# Mutating a nanobody against a SUKH-4 family immunity protein

The starting design is a 121-residue nanobody that sits across a largely helical face of its target, a SUKH-4 family immunity protein from Streptomycetaceae. All the structures and effects discussed here come from a structural model, so they are plausible predictions that no experiment has checked.

Target sequence: MIAVQREGQESGSLWAVHPRTGSGRFVNSSLSAYLRSLLLVAEARPAMVGLDPLAAGTAVAGLQEALVAVDPAVFRSESAWWSVLVEQLWHGLL

Starting design: QVQLVESGGGLVQAGGSLRLSCAASGFTVSRAAMHWYRQAPGKEREWVAAIFPATGGIHYADSVKGRFTISRDNAKNTVYLQMNSLKPEDTAVYYCNVYGLTEDYRPFHYWGQGTQVTVSS

Residues are numbered sequentially along each chain, without an antibody numbering scheme. The binder's CDR1 and CDR2 meet a helical stretch that carries target residues A61, Q64, E65 and V68. Its CDR3 reaches the target's L54, E87 and W90, while framework residues E44, R45 and W47 lie along the target loop from F75 to S79. Each step makes one mutation in the binder and compares the result with the running best, which at first is the starting design.

1. What happens with F52H in CDR2? The predicted effect is strongly negative, and the mutation is dropped. The phenylalanine rests against the target's Q64, E65 and V68, but with histidine the model finds no reliable placement for the binder. A smaller, more polar ring probably makes a poorer cover for the valine and the nonpolar stems of its neighbours.

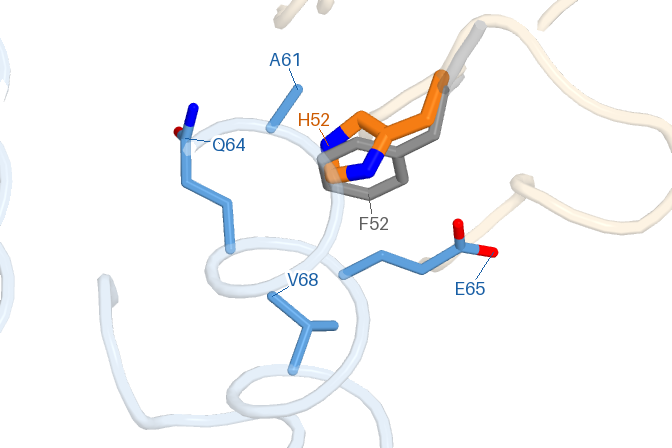
F52H overlaid on the earlier pose near target A61, Q64, E65 and V68, with the old side chain gray, the new one orange and target residues blue. In every panel, a dashed line is a polar contact in that particular model; a bond that most other predictions lack is treated as absent in the text.

2. How does Y99S in CDR3 fare? It ranks far worse, so the tyrosine stays. That ring lies against the target's Q64, V86 and W90, bridging separate stretches of the chain. The serine variant has no dependable pose, plausibly because so short a side chain leaves the space between them empty.

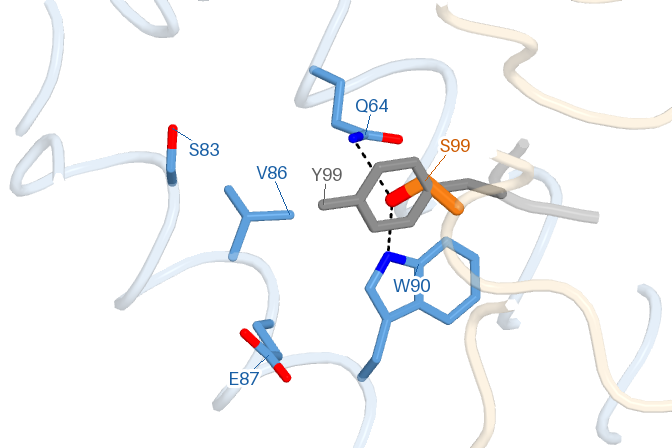
Y99S with target Q64, V86, E87 and W90.

3. What does A33M do in CDR1? The variant is expected to be a much weaker binder and is set aside. The alanine only grazes the target's Q64, and with methionine the binding arrangement becomes uncertain. A light contact need not mean spare room, and the longer chain may crowd the helix.

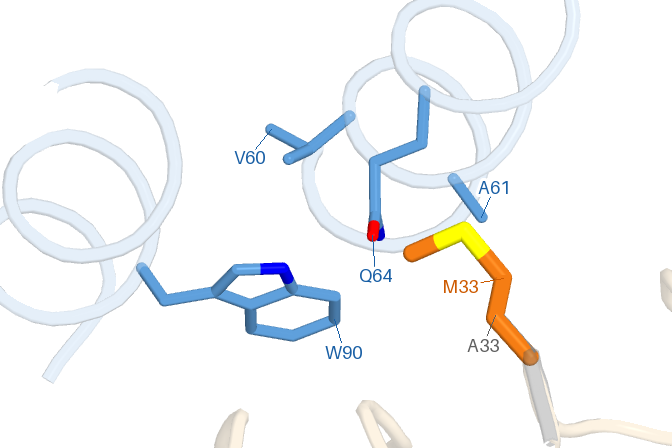
A33M overlaid on the earlier pose, with target V60, A61, Q64 and W90.

4. What comes of P107Y in CDR3? The ranking is essentially unchanged, and the starting design remains the running best. Proline touches the target's W90, L93 and L94, whereas tyrosine touches W90, H91 and L94. Elsewhere, the hydrogen bond from binder H35 to target Q64 disappears, as do the backbone bond from binder R45 to target E78 and the packing of binder Y99 on Q64. Whatever the ring adds may be offset by these losses.

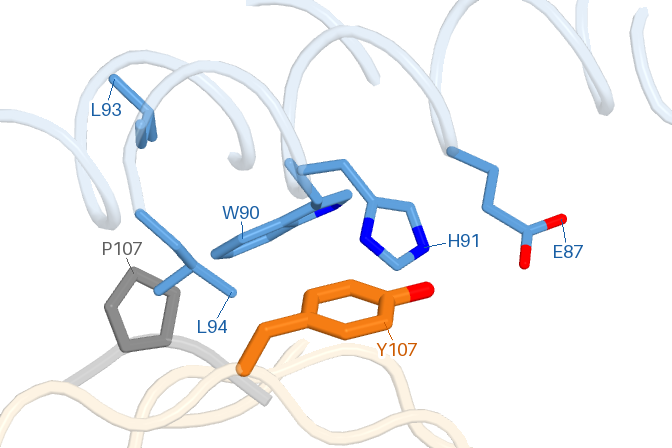
P107Y with target W90, H91, L93 and L94.

5. And P107R at the same position? This is predicted to boost binding, and it becomes the running best. Arginine gives up the proline's contacts with target L93 and L94, but still lies against W90 and now hydrogen bonds to that residue's backbone. The likely advantage is a side chain that offers both a long stem for packing and a polar tip for bonding.

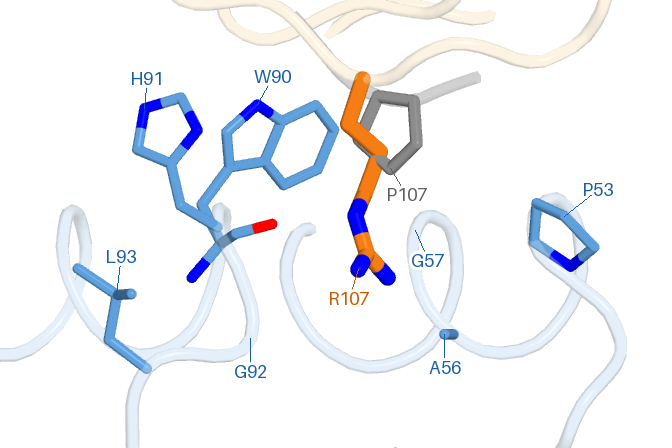
P107R with target G57, W90, H91 and L93.

6. What is the effect of F52Q in CDR2? The design ranks far below the running best, and F52 is retained. The phenylalanine's contacts with target Q64, E65 and V68 give way to a complex the model cannot place with confidence. Glutamine could in principle bond to the polar residues here, but it lacks the broad nonpolar face that this patch seems to prefer.

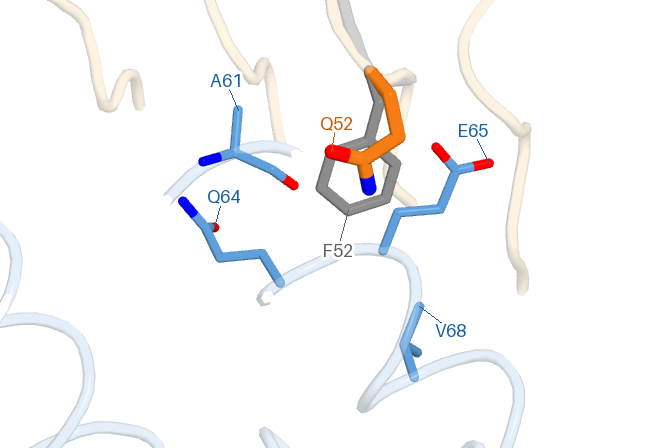
F52Q overlaid on the earlier pose, with target A61, Q64, E65 and V68.

7. Where does A33D leave the design? The predicted effect is about neutral, so the mutation is not adopted. Where alanine hardly reaches the target's Q64, aspartate hydrogen bonds to it and touches A61, and binder R107 picks up target G57. However, binder P53 loses target A61, and binder H59 loses both its packing and its hydrogen bond with target E65. A short side chain appears to fit, though it mostly trades old contacts for new ones.

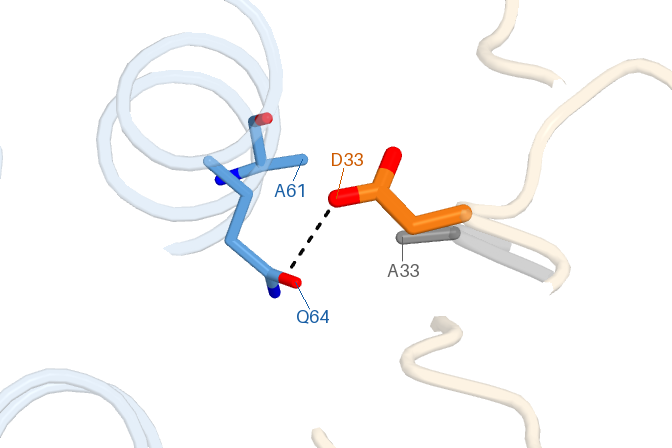
A33D with target A61 and Q64.

8. What follows from Y99N in CDR3? Predicted binding diminishes sharply, and the running best stands. No trustworthy pose replaces the one in which tyrosine meets the target's Q64, V86 and W90. Asparagine can form hydrogen bonds, but like serine it probably has too little reach and surface to stand in for the ring.

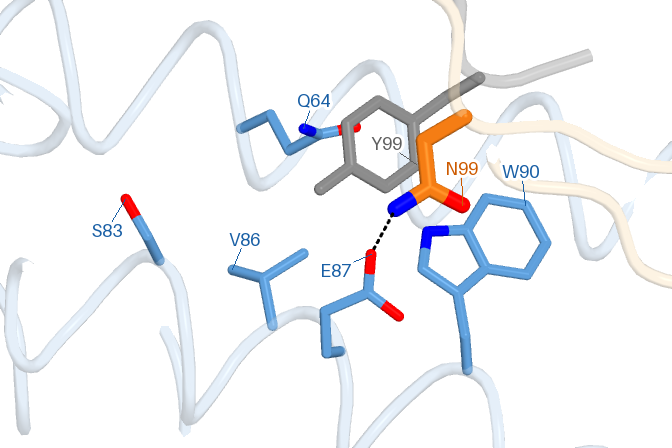
Y99N with target Q64, V86, E87 and W90.

9. How about A33K in CDR1? It ranks much worse and is discarded. The alanine's faint contact with target Q64 is exchanged for an unresolved binding arrangement. With methionine also disfavored and aspartate tolerated, length looks like the common problem at this position.

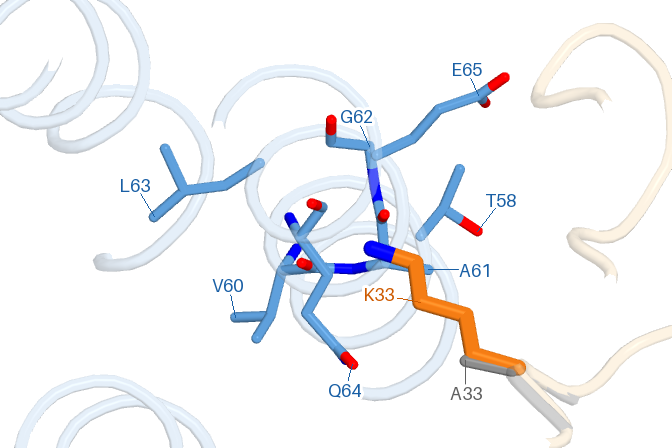
A33K overlaid on the earlier pose, with target V60, A61, Q64 and E65.

10. What does H109N bring to CDR3? A much weaker binder is expected, so H109 stays. Histidine both presses against the target's E87 and hydrogen bonds to it, while asparagine scarcely reaches it. The whole pose shifts: binder Y105 gains target L94 and binder F108 gains V86 and E87, but binder H35 loses its bond to Q64, R45 its packing on E78, and W47 its contact with V68. The histidine may therefore help set the angle of the entire nanobody.

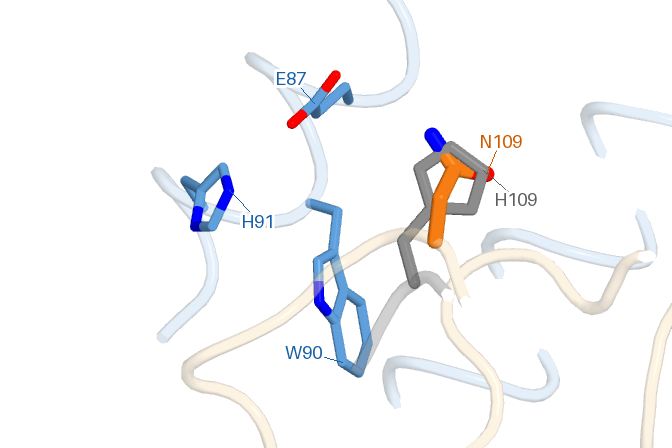
H109N with target E87, W90 and H91.

11. How does L101F in CDR3 compare? The predicted effect is positive, and this design takes over as the running best. Leucine contacts only the target's L54, whereas phenylalanine spans L54, G57 and W90. Binder R107 also comes to rest on target G57. Glycine has no side chain and leaves an open patch on a helix, which a flat ring is probably well suited to cover.

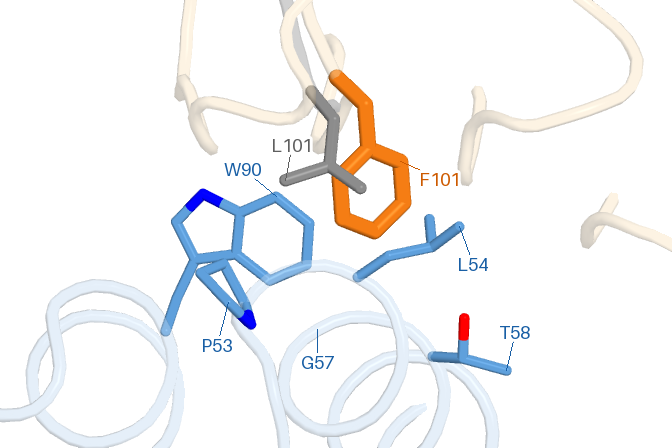
L101F with target L54, G57 and W90.

12. What about T102Y, next door in CDR3? It ranks better and is carried forward in the running best. Neither threonine nor tyrosine keeps a stable contact with the target, and the one change elsewhere is that binder Y99 leaves target V86. The contacts do not explain the gain, and an influence on loop shape is only a guess.

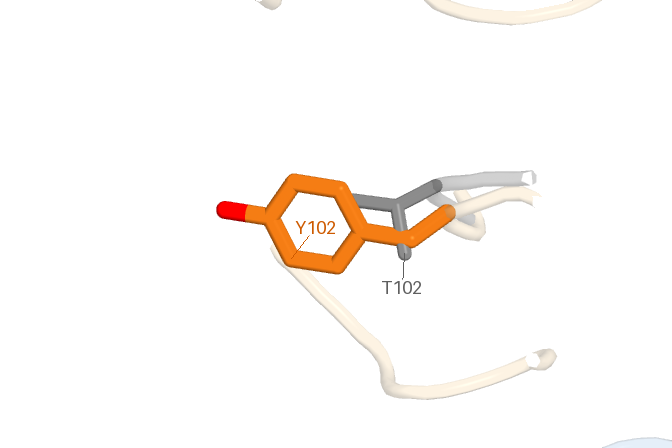
T102Y, with no target residue near enough to be drawn.

13. What does Y99L do in CDR3? The predicted effect is large and negative, and the mutation is rejected. In the running best, tyrosine lies against target Q64 and W90 and hydrogen bonds to E87; leucine merely brushes Q64, V86 and W90. The backbone of binder G57 gains a bond to target E65, but binder R45, Y105 and R107 lose their packing on target E78, L54 and G57, respectively. Together with serine and asparagine, this suggests that neither polarity nor hydrophobicity alone replaces a long ring with a hydroxyl tip.

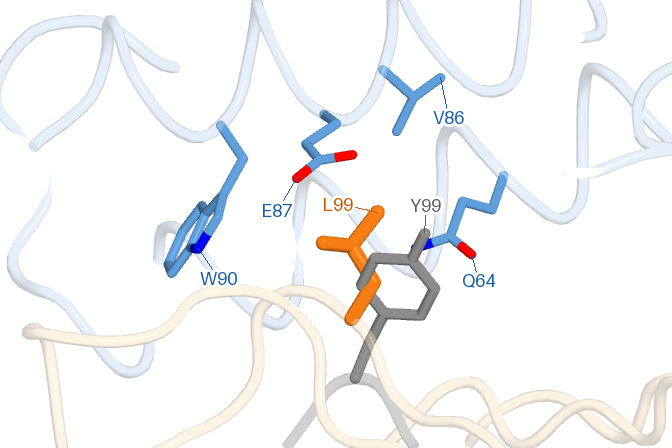
Y99L with target Q64, V86, E87 and W90.

14. What results from R31G in CDR1? The variant falls far behind in the ranking, so R31 is kept. Arginine has just a glancing contact with target L54, and glycine has no lasting contact at all. Farther away, the backbone of binder G57 bonds to target E65, and the salt bridge from binder R45 to target E78 is lost. The local contacts say little about so large a drop, though glycine might loosen CDR1.

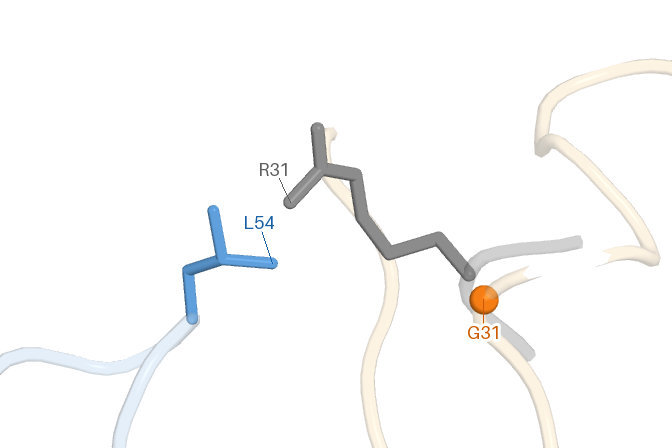
R31G with target L54.

15. How does G100S in CDR3 turn out? It is predicted to diminish binding greatly and goes no further. The glycine only skims the target's W90, and with serine the model settles on no clear pose. Between binder Y99 and F101 there may be no room for a side chain, or the loop may need a backbone bend that glycine allows.

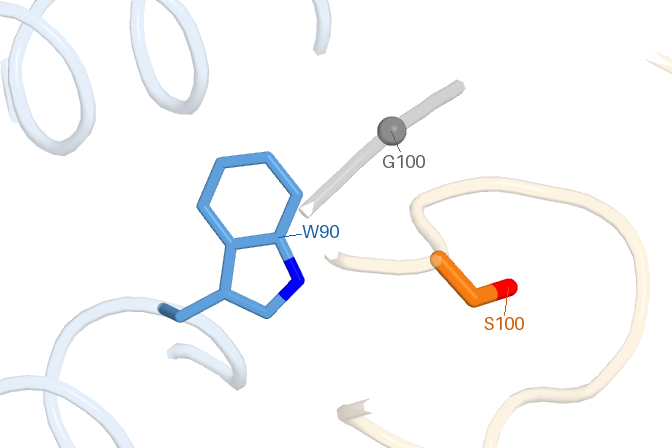
G100S overlaid on the earlier pose, with target W90.

16. What happens with R107Y? The design ranks far worse, and arginine remains. Tyrosine touches target W90, H91 and L94 and bonds to E87, but gives up the arginine's contact with target G57 and its bond to the W90 backbone. Binder G57 gains a backbone bond to target E65 and binder Y105 reaches target P53, while binder Y99 leaves Q64 and binder F108 loses its backbone bond to W90. Tyrosine only matched proline earlier, so both comparisons suggest that arginine's way of holding W90 suits the site better.

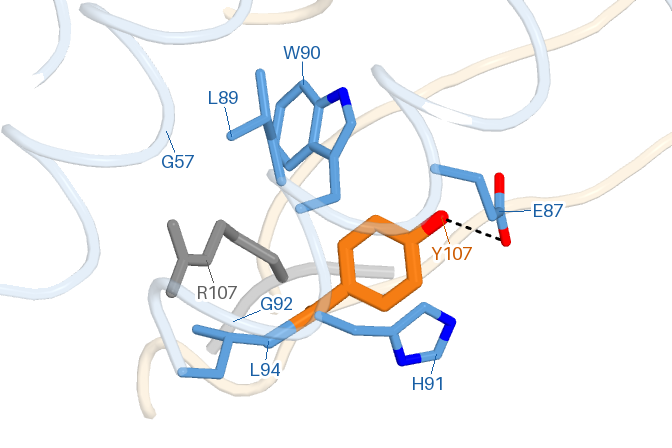
R107Y with target G57, E87, W90, H91 and L94.

17. What is the outcome of F52L in CDR2? This variant is expected to bind far more weakly and is not kept. Phenylalanine covers target Q64, E65 and V68, yet leucine, although also hydrophobic, yields no convincing pose. Taken with histidine and glutamine, it points to a need for a ring that is both broad and nonpolar.

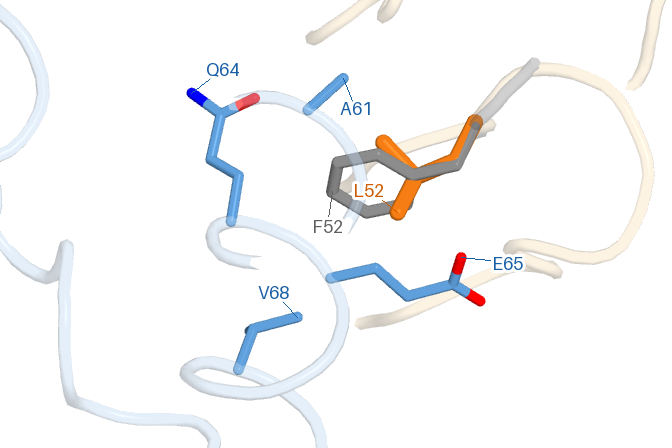
F52L overlaid on the earlier pose, with target A61, Q64, E65 and V68.

18. And what of F108L in CDR3? The predicted effect is strongly negative, leaving the running best as it is. F108 meets the target through a backbone hydrogen bond to W90, whereas leucine packs against E87, W90 and H91. Binder Y99 gains target V86 but loses its bond to E87 and its packing on W90, and binder E44 loses its bond to the backbone of target S79. The phenylalanine may serve mainly to hold CDR3 in a shape that positions Y99.

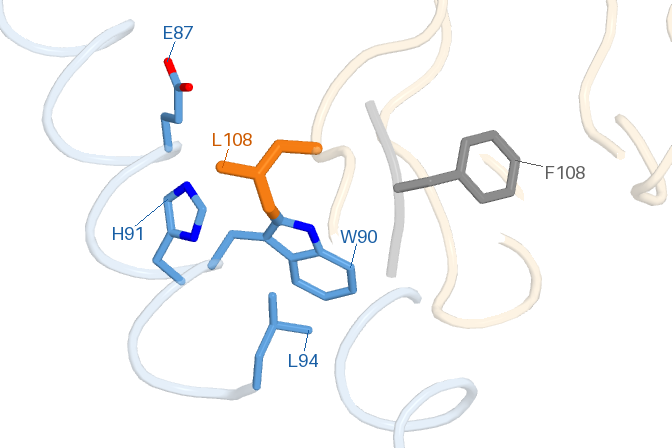
F108L with target E87, W90, H91 and L94, the old binder overlaid on the new pose.

The best design overall carries P107R, L101F and T102Y, all in CDR3. It ranks far better than the starting design, and its interface is predicted with confidence.

Final design: QVQLVESGGGLVQAGGSLRLSCAASGFTVSRAAMHWYRQAPGKEREWVAAIFPATGGIHYADSVKGRFTISRDNAKNTVYLQMNSLKPEDTAVYYCNVYGFYEDYRRFHYWGQGTQVTVSS

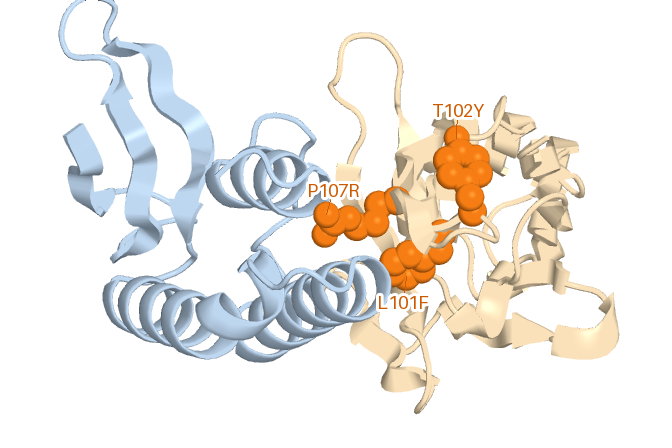
The whole final complex, with the target pale blue, the binder pale orange and the side chains that differ from the start as orange spheres.

So what does this target want from a binder? The predictions favor a CDR3 that closes around the target's W90. That means tyrosine at binder position 99 to bridge Q64 and W90 and bond to E87, phenylalanine at 101 to cover L54, G57 and W90, and arginine at 107 to reach the W90 backbone. Histidine at 109 holds the target's E87. Binder R31, G100, Y102 and F108 are also preferred, although their side chains, where present, make little direct contact.

Along the target's Q64 to V68 stretch, the predictions favor phenylalanine at binder position 52 and a short side chain at 33. Binder H35 and H59 add hydrogen bonds to target Q64 and E65, and framework residues E44, R45, W47 and W111 line the target's F75 to S79 loop, though none of these was mutated. The changes to avoid, by these predictions, are smaller or more polar replacements for the rings at 52, 99 and 109, long side chains at 33, serine at 100, glycine at 31, and new CDR3 contacts that come at the cost of the existing hold on W90 and E87.